Scientist: The target is a bacterial esterase: MKIWYKGVLCNTGTYRYMGEDKPALYYIYSPDQETMLKAGFVEDHPCLWVKVLTDEEYNEIITILDQMMD

The starting nanobody, numbered sequentially along its chain, is: QVQLQESGGGLVQAGGSLRLSCAASGRTSSIEISGWFRQAPGKEREFVATILVSNGNTYYTDSVKGRFTISRDNAKNTVYLQMNSLKPDDTAVYYCAALVVRRVSRYDNRLEYYWGQGTQVTVSS

Here is the predicted structure of the unmutated complex.
């Protein structure tokens, strides 16, 4: 599912980080780096930008997406 | 699952060349990014090169630009790293990596890296 998050059209997903699955937003491509950094994304390596979500952020995003689909 | 197998490593004199190969097997259609990382003794694993499967765009760490070339043979599910003008500082274990993206639910895509076991490259002065 794609969402707008702080000026980034990104995907929702689960990212495996240090042996644990974490909810995350991600973007595959080489965008404007200033925009990505200001939105709280980290470039894991070129072409992959990831923002690992807190439980609160994840629940908020999922609730919004659920309401939009109703 | 995706399995990755590297080959092509070895010992080479400075200024020489090597070509690394990484054969992918299993559920390879879910690979979005393929790449090479390396780890020298006492250092953290570092990015070397990536290729984006969707459009073929390539990216390199600064220290290898102009010397290394990543490419992909889609028919063989194989990624290559051509390493030219090798320097002693390039000595490391080289790991093939694949980022797999798989849809698991309406709101959830699973991102997971798969790694090869690594191949040693040693560049003597």
């Amino acid at each position: 599912m794609k969402i707008w998050y702080k000026g980034v059209l990104c995907n929702t997903g689960t990212y495996r980080y240090m042996g644990e699955d974490k909810p995350a937003l991600y973007y595959i491509y080489s965008p404007d780096q200033e925009t990505m950094l200001k939105a709280g994304f980290v470039e894991d390596h070129p072409c992959l930008w990831v923002k690992v979500l807190t439980d609160e952020e994840y629940n908020e995003i999922i609730t919004i997406l659920d309401q939009m689909m109703d | 699952q995706v399995q990755l197998q590297e080959s092509g490593g070895g010992l080479v004199q400075a200024g020489g060349s090597l070509r690394l190969s990484c054969a992918a097997s299993g559920r390879t259609s879910s690979i979005e990014i393929s790449g090479w990382f390396r780890q020298a003794p006492g250092k953290e694993r570092e990015f070397v090169a990536t290729i984006l499967v969707s459009n073929g765009n390539t990216y390199y760490t600064d220290s290898v630009k102009g010397r290394f070339t990543i490419s992909r043979d889609n028919a063989k599910n194989t990624v290559y790293l051509q390493m030219n003008s090798l320097k002693p500082d390039d000595t490391a274990v080289y790991y093939c990596a694949a980022l797999v993206v798989r849809r698991v639910s309406r709101y959830d895509n699973r991102l997971e890296y798969y790694w090869g076991q690594g191949t040693q490259v040693t560049v003597s002065s």

Colleague: The structures and binding effects may be plausible, but all are computed rather than measured.

Scientist: The first trial edits the nanobody's CDR3. Is R110Y an upgrade?

Colleague: Yes, a predicted upgrade, and it becomes the reference. Arginine forms a salt bridge with target D21 but sits near the positive target R16. Tyrosine hydrogen-bonds to D21 and rests against target T14 and R16, probably keeping a polar link without the repulsion.

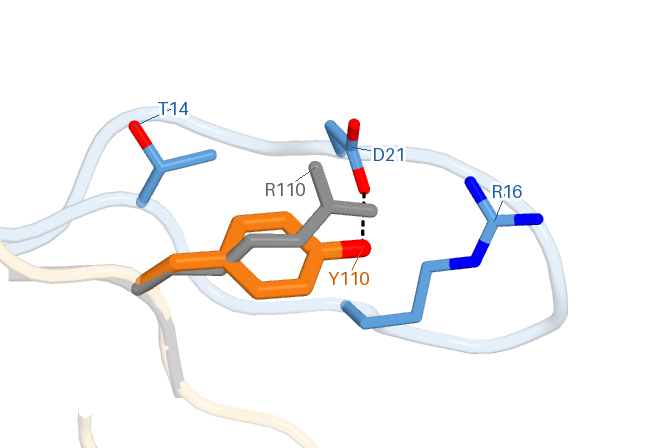
R110Y beside target T14, R16 and D21, with the old side chain gray, the new one orange and target residues blue. The close-ups each come from a single predicted structure, whose polar contacts are dashed; the text counts only contacts that most of the models share.

Scientist: Is binding preserved with Y113N, also in CDR3?

Colleague: No, predicted binding drops sharply, with no reliable placement of the nanobody. Tyrosine covers target H45 and L48, and asparagine is probably too small and polar to replace it.

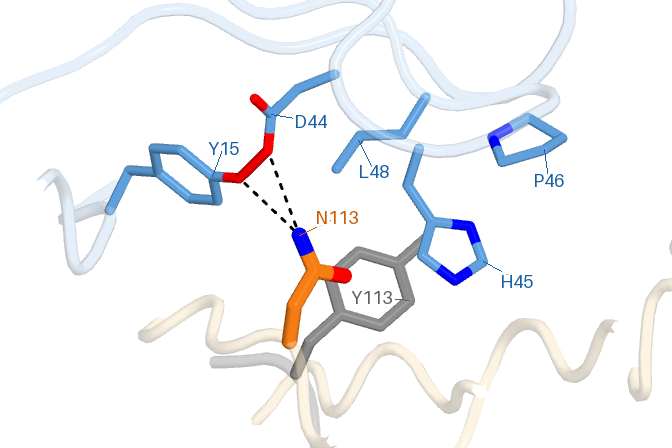
Y113N with target Y15, D44, H45 and L48.

Scientist: How do L111F and E112M in CDR3 change affinity?

Colleague: They probably lower it greatly, and the pose becomes uncertain. In the reference, L111 pairs its backbone with target T14 and R16 and touches target Y15 and Y26, while E112 lies against R16. Methionine removes a negative charge beside that arginine, but either edit could be responsible.

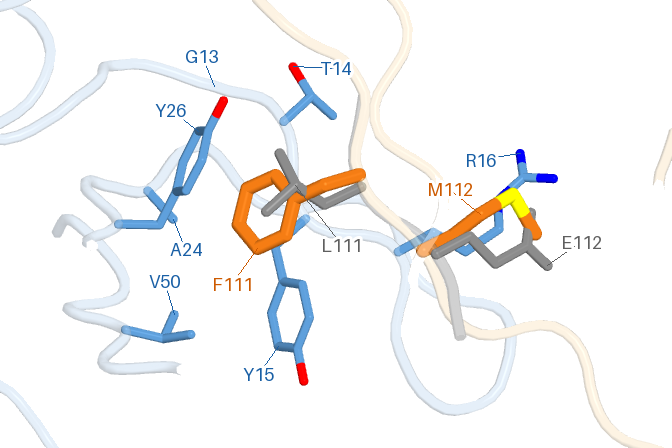
L111F and E112M with target T14, Y15, R16 and Y26.

Scientist: I need a binder at least as good as the reference. Does N109M with L111R clear that bar?

Colleague: No, it is predicted to fall far short, without a dependable pose. N109 in CDR3 hydrogen-bonds to target Y26, which methionine is poorly suited to do, and arginine brings charge to leucine's hydrophobic site. Either could hurt.

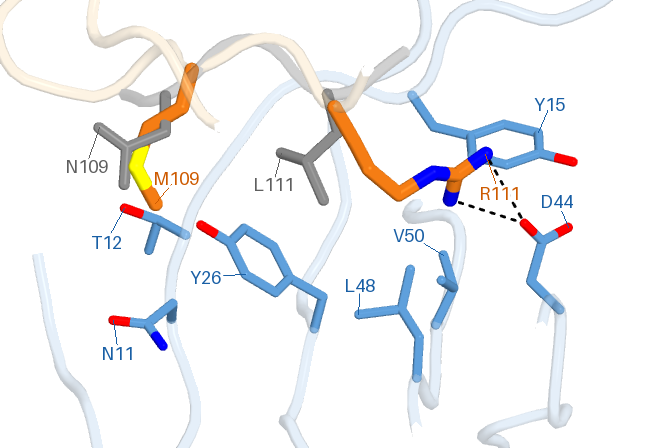
N109M and L111R with target N11, Y15, Y26 and L48.

Scientist: Sort the CDR3 pair V101P and E112V into a bin: stronger binder, weaker binder or no change.

Colleague: A much weaker binder, by prediction, with no trustworthy pose. V101 only grazes target Y26, though proline could reshape the loop. Losing E112 beside target R16 again accompanies a large drop, which is suggestive but not isolated.

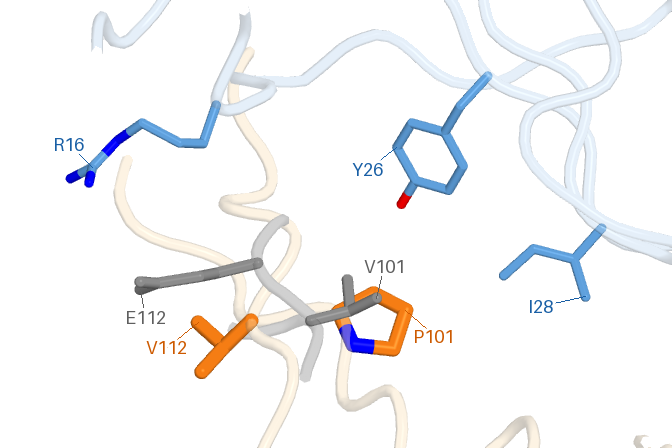
V101P and E112V with target R16, Y26 and I28.

Scientist: Is N109D an upgrade?

Colleague: No, more of a predicted sidegrade, so the reference stays. Similar in shape to asparagine, aspartate keeps the hydrogen bond to target Y26 and the backbone pairing with target T14. It adds backbone pairing with target T12, while nanobody Y107 loses touch with target I62.

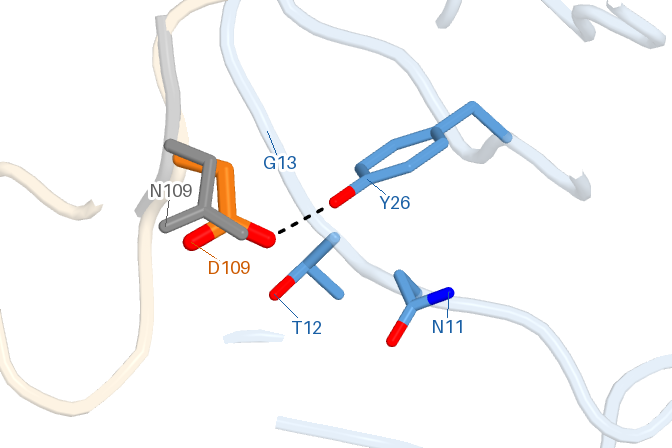
N109D with target N11, T12, G13 and Y26.

Scientist: Is binding preserved with Y59I in CDR2 plus Y110L?

Colleague: Yes, essentially preserved in the model, though neither edit is kept. I59 still touches target C47 but loses target Y29. L110 retains target T14 and R16 but loses D21. Among other shifts, nanobody E112 gains a salt bridge with R16, which may compensate.

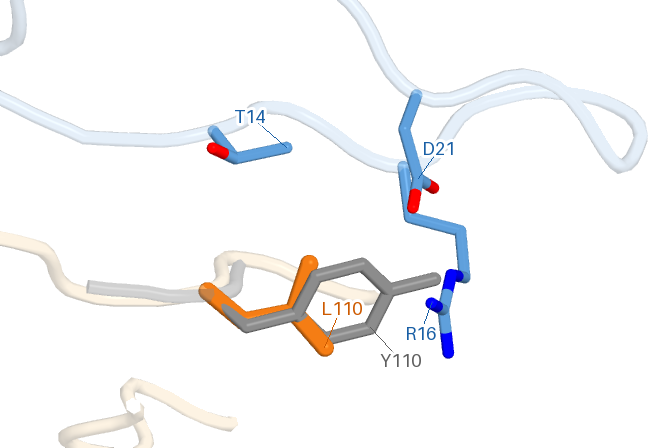
Y110L with target T14, R16 and D21.

Scientist: How does N109D combined with L111F change affinity?

Colleague: It probably raises it, making this the reference. Phenylalanine keeps leucine's contacts and extends to target G13, A24, L48 and V50, apparently filling the hydrophobic site better. D109 again pairs with target T12. Since N109D alone is neutral, the gain likely comes from F111 or the combination. That also casts suspicion on E112M in the earlier pair.

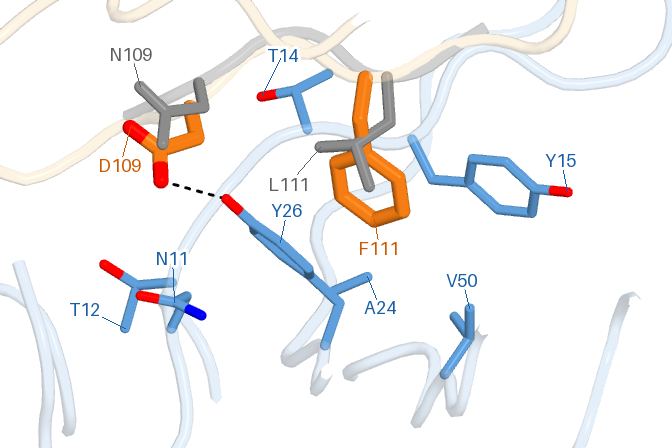
N109D and L111F with target T12, Y15, A24, Y26 and V50.

Scientist: Does Y59Q with F111D at least match the reference?

Colleague: No, the prediction falls far short and gives no convincing pose. Y59's ring against target Y29 and C47 is gone, but I suspect F111D more, since burying a charge among target Y15, Y26 and V50 should be costly.

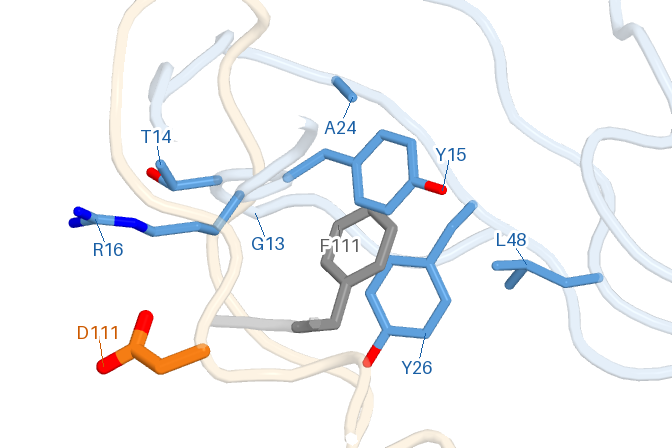
F111D laid onto the earlier design's pose, with target Y15, A24, Y26 and L48.

Scientist: Which bin for E32S in CDR1 with Y107R in CDR3?

Colleague: Weaker binder, as predicted. Serine hardly reaches target I28, where glutamate rests. R107 keeps target M1 and L65 and gains a salt bridge with target D66, but loses target M69. The new charge pair may not repay the lost packing at these two sites.

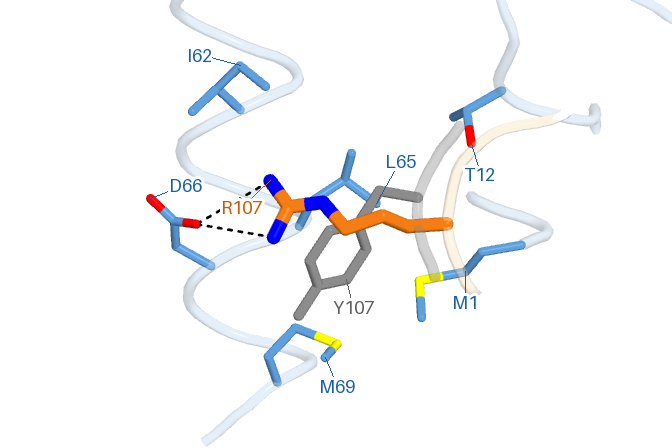
Y107R with target M1, L65, D66 and M69.

Scientist: Is E32D with Y59R an upgrade?

Colleague: No, a predicted downgrade. D32 still touches target I28. R59 keeps target C47 and trades Y29 for a salt bridge with target E43. Exposed salt bridges often contribute little, but the contacts don't show which edit is costly.

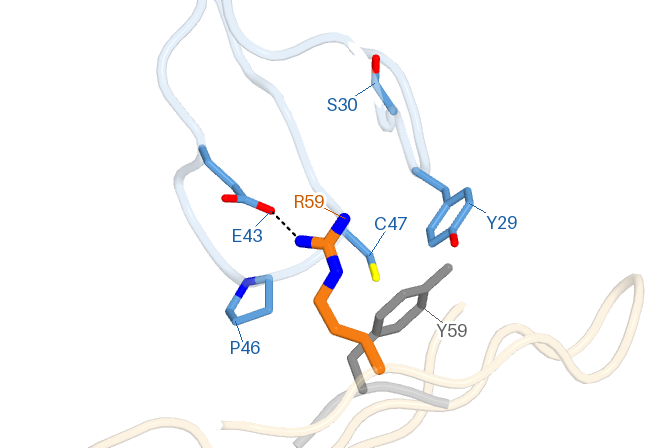
Y59R with target Y29, E43 and C47.

Scientist: Is binding preserved with D108N and Y113F, both in CDR3?

Colleague: Preserved and improved, the model says, so this becomes the reference. N108 keeps aspartate's hydrogen bonds to target T14, and F113 still covers target H45 and L48, apparently needing no hydroxyl. Nanobody E112 gains a salt bridge with target R16, while some packing elsewhere is lost. The contacts don't clearly explain the gain or credit either edit.

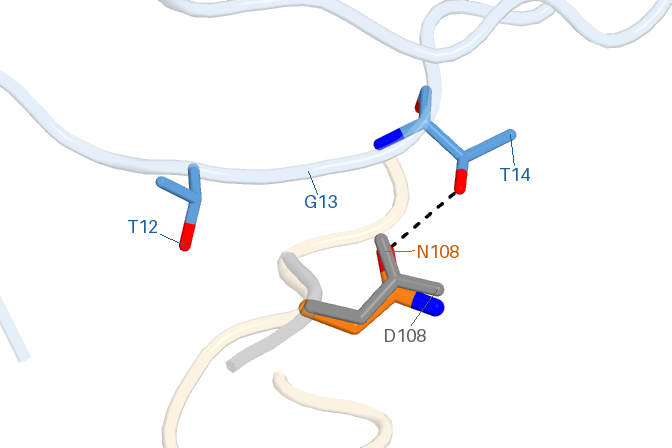
D108N with target T12, G13 and T14.

Scientist: How do Y59F and Y110Q change affinity?

Colleague: They probably leave it unchanged, and the reference stands. F59 loses a hydrogen bond to target S30 but touches target Y29. Q110 only brushes target T14, R16 and D21, losing tyrosine's hydrogen bonds. As with leucine, position 110 seems tolerant, so its earlier gain may owe much to removing arginine.

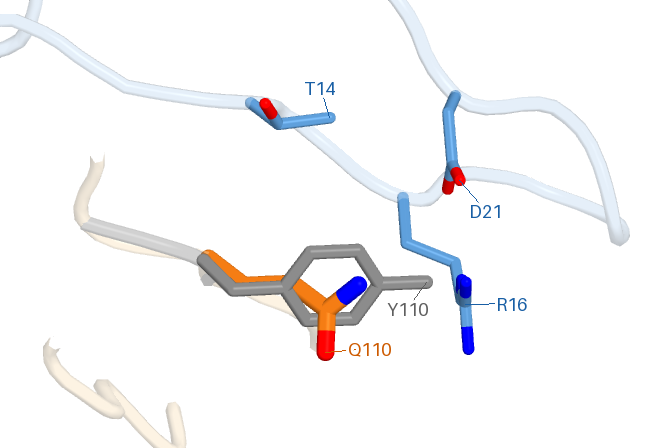
Y110Q with target T14, R16 and D21.

Scientist: Does Y107Q with D109A meet the reference's standard?

Colleague: No, it is expected to fall far short. Q107 keeps target L65 and M69 but loses M1 and M68. A109 loses target Y26 and the backbone pairing with target T12, and nanobody Y110 loses its hydrogen bonds. Both hydrophobic cover and polar anchoring shrink, and either could matter.

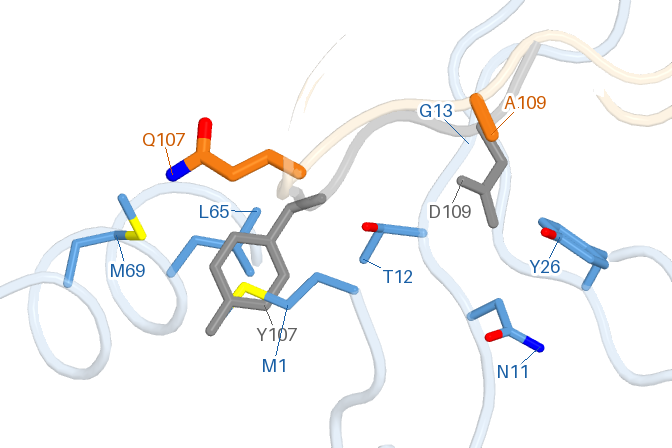
Y107Q and D109A with target M1, T12, Y26, L65 and M69.

Scientist: Which bin for S54R in CDR2 with V101T?

Colleague: No predicted change, so neither is carried forward. R54 gives up serine's hydrogen bond to target Y29, while T101 sits closer against target Y26. Nanobody Y110 and E112 lose polar links to target R16. The edited positions may be peripheral, or their effects may cancel.

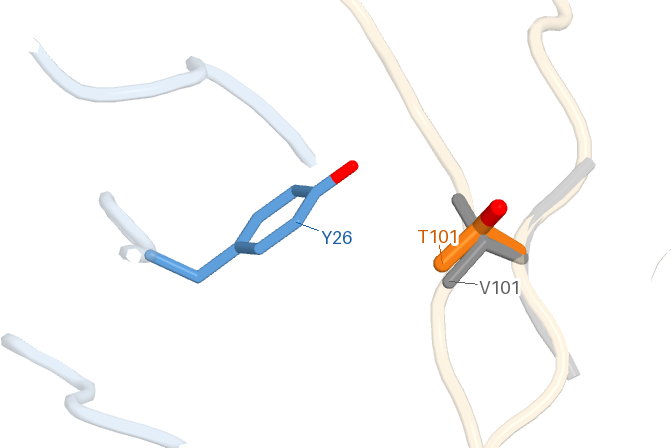
V101T with target Y26.

Scientist: Is F111L with F113N an upgrade?

Colleague: No, a large predicted downgrade. L111 keeps its backbone pairing and touches target L48, but no longer reaches target A24 or V50. N113 hydrogen-bonds to target Y15 but leaves L48. Both sites lose a ring, and the result fits the earlier drop with asparagine alone at 113.

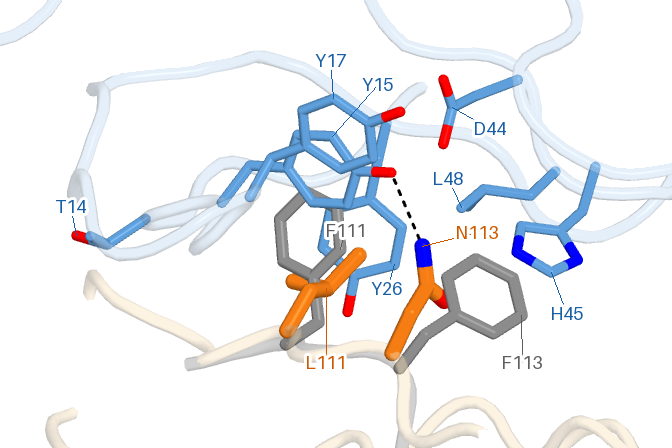
F111L and F113N with target Y15, Y26, H45 and L48.

Scientist: Is binding preserved with D109L and F111L?

Colleague: No, computed binding is greatly reduced. L109 keeps the backbone pairing and touches target N11 and Y26, but cannot hydrogen-bond to Y26 through its side chain. L111 again loses target A24 and V50. Both losses plausibly contribute.

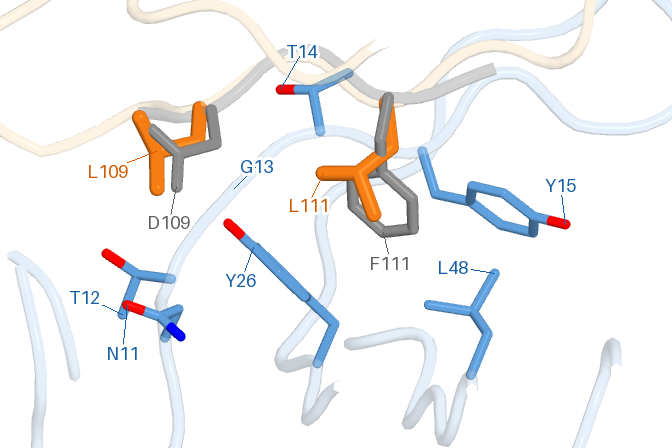
D109L and F111L with target N11, Y15, Y26 and L48.

Scientist: Which design is best overall?

Colleague: The one carrying D108N, N109D, R110Y, L111F and Y113F. It is predicted to bind far better than the start, with a confidently modelled interface.

Its sequence is: QVQLQESGGGLVQAGGSLRLSCAASGRTSSIEISGWFRQAPGKEREFVATILVSNGNTYYTDSVKGRFTISRDNAKNTVYLQMNSLKPDDTAVYYCAALVVRRVSRYNDYFEFYWGQGTQVTVSS

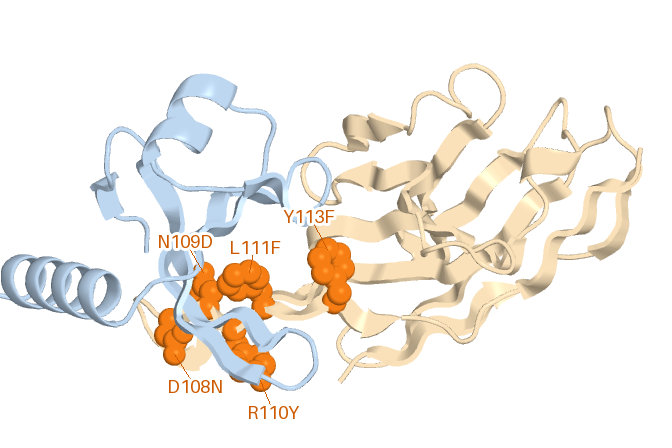
The final complex, with the target pale blue, the nanobody pale orange and side chains that differ from the start as orange spheres.

Scientist: What does this target want from a binder?

Colleague: The predictions favor a CDR3 that pairs its backbone with the target strand from T12 to R16, anchored by aromatic side chains. On the nanobody, that means tyrosine at 107 against the target's L65–M69 helix, phenylalanine at 111 among target Y15, A24, Y26 and V50, and a ring at 113 over target H45 and L48.

They also favor small hydrogen-bonding residues: asparagine at 108 for target T14, and aspartate or asparagine at 109 for target Y26. Beside target R16, they prefer an uncharged residue at 110 and glutamate at 112. Position 59 appears to tolerate other hydrophobic residues.

They argue against charge at 111, asparagine at 113, nonpolar residues at 109 or 112, and trading the rings at 59 or 107 for salt bridges, though most of those warnings rest on paired edits.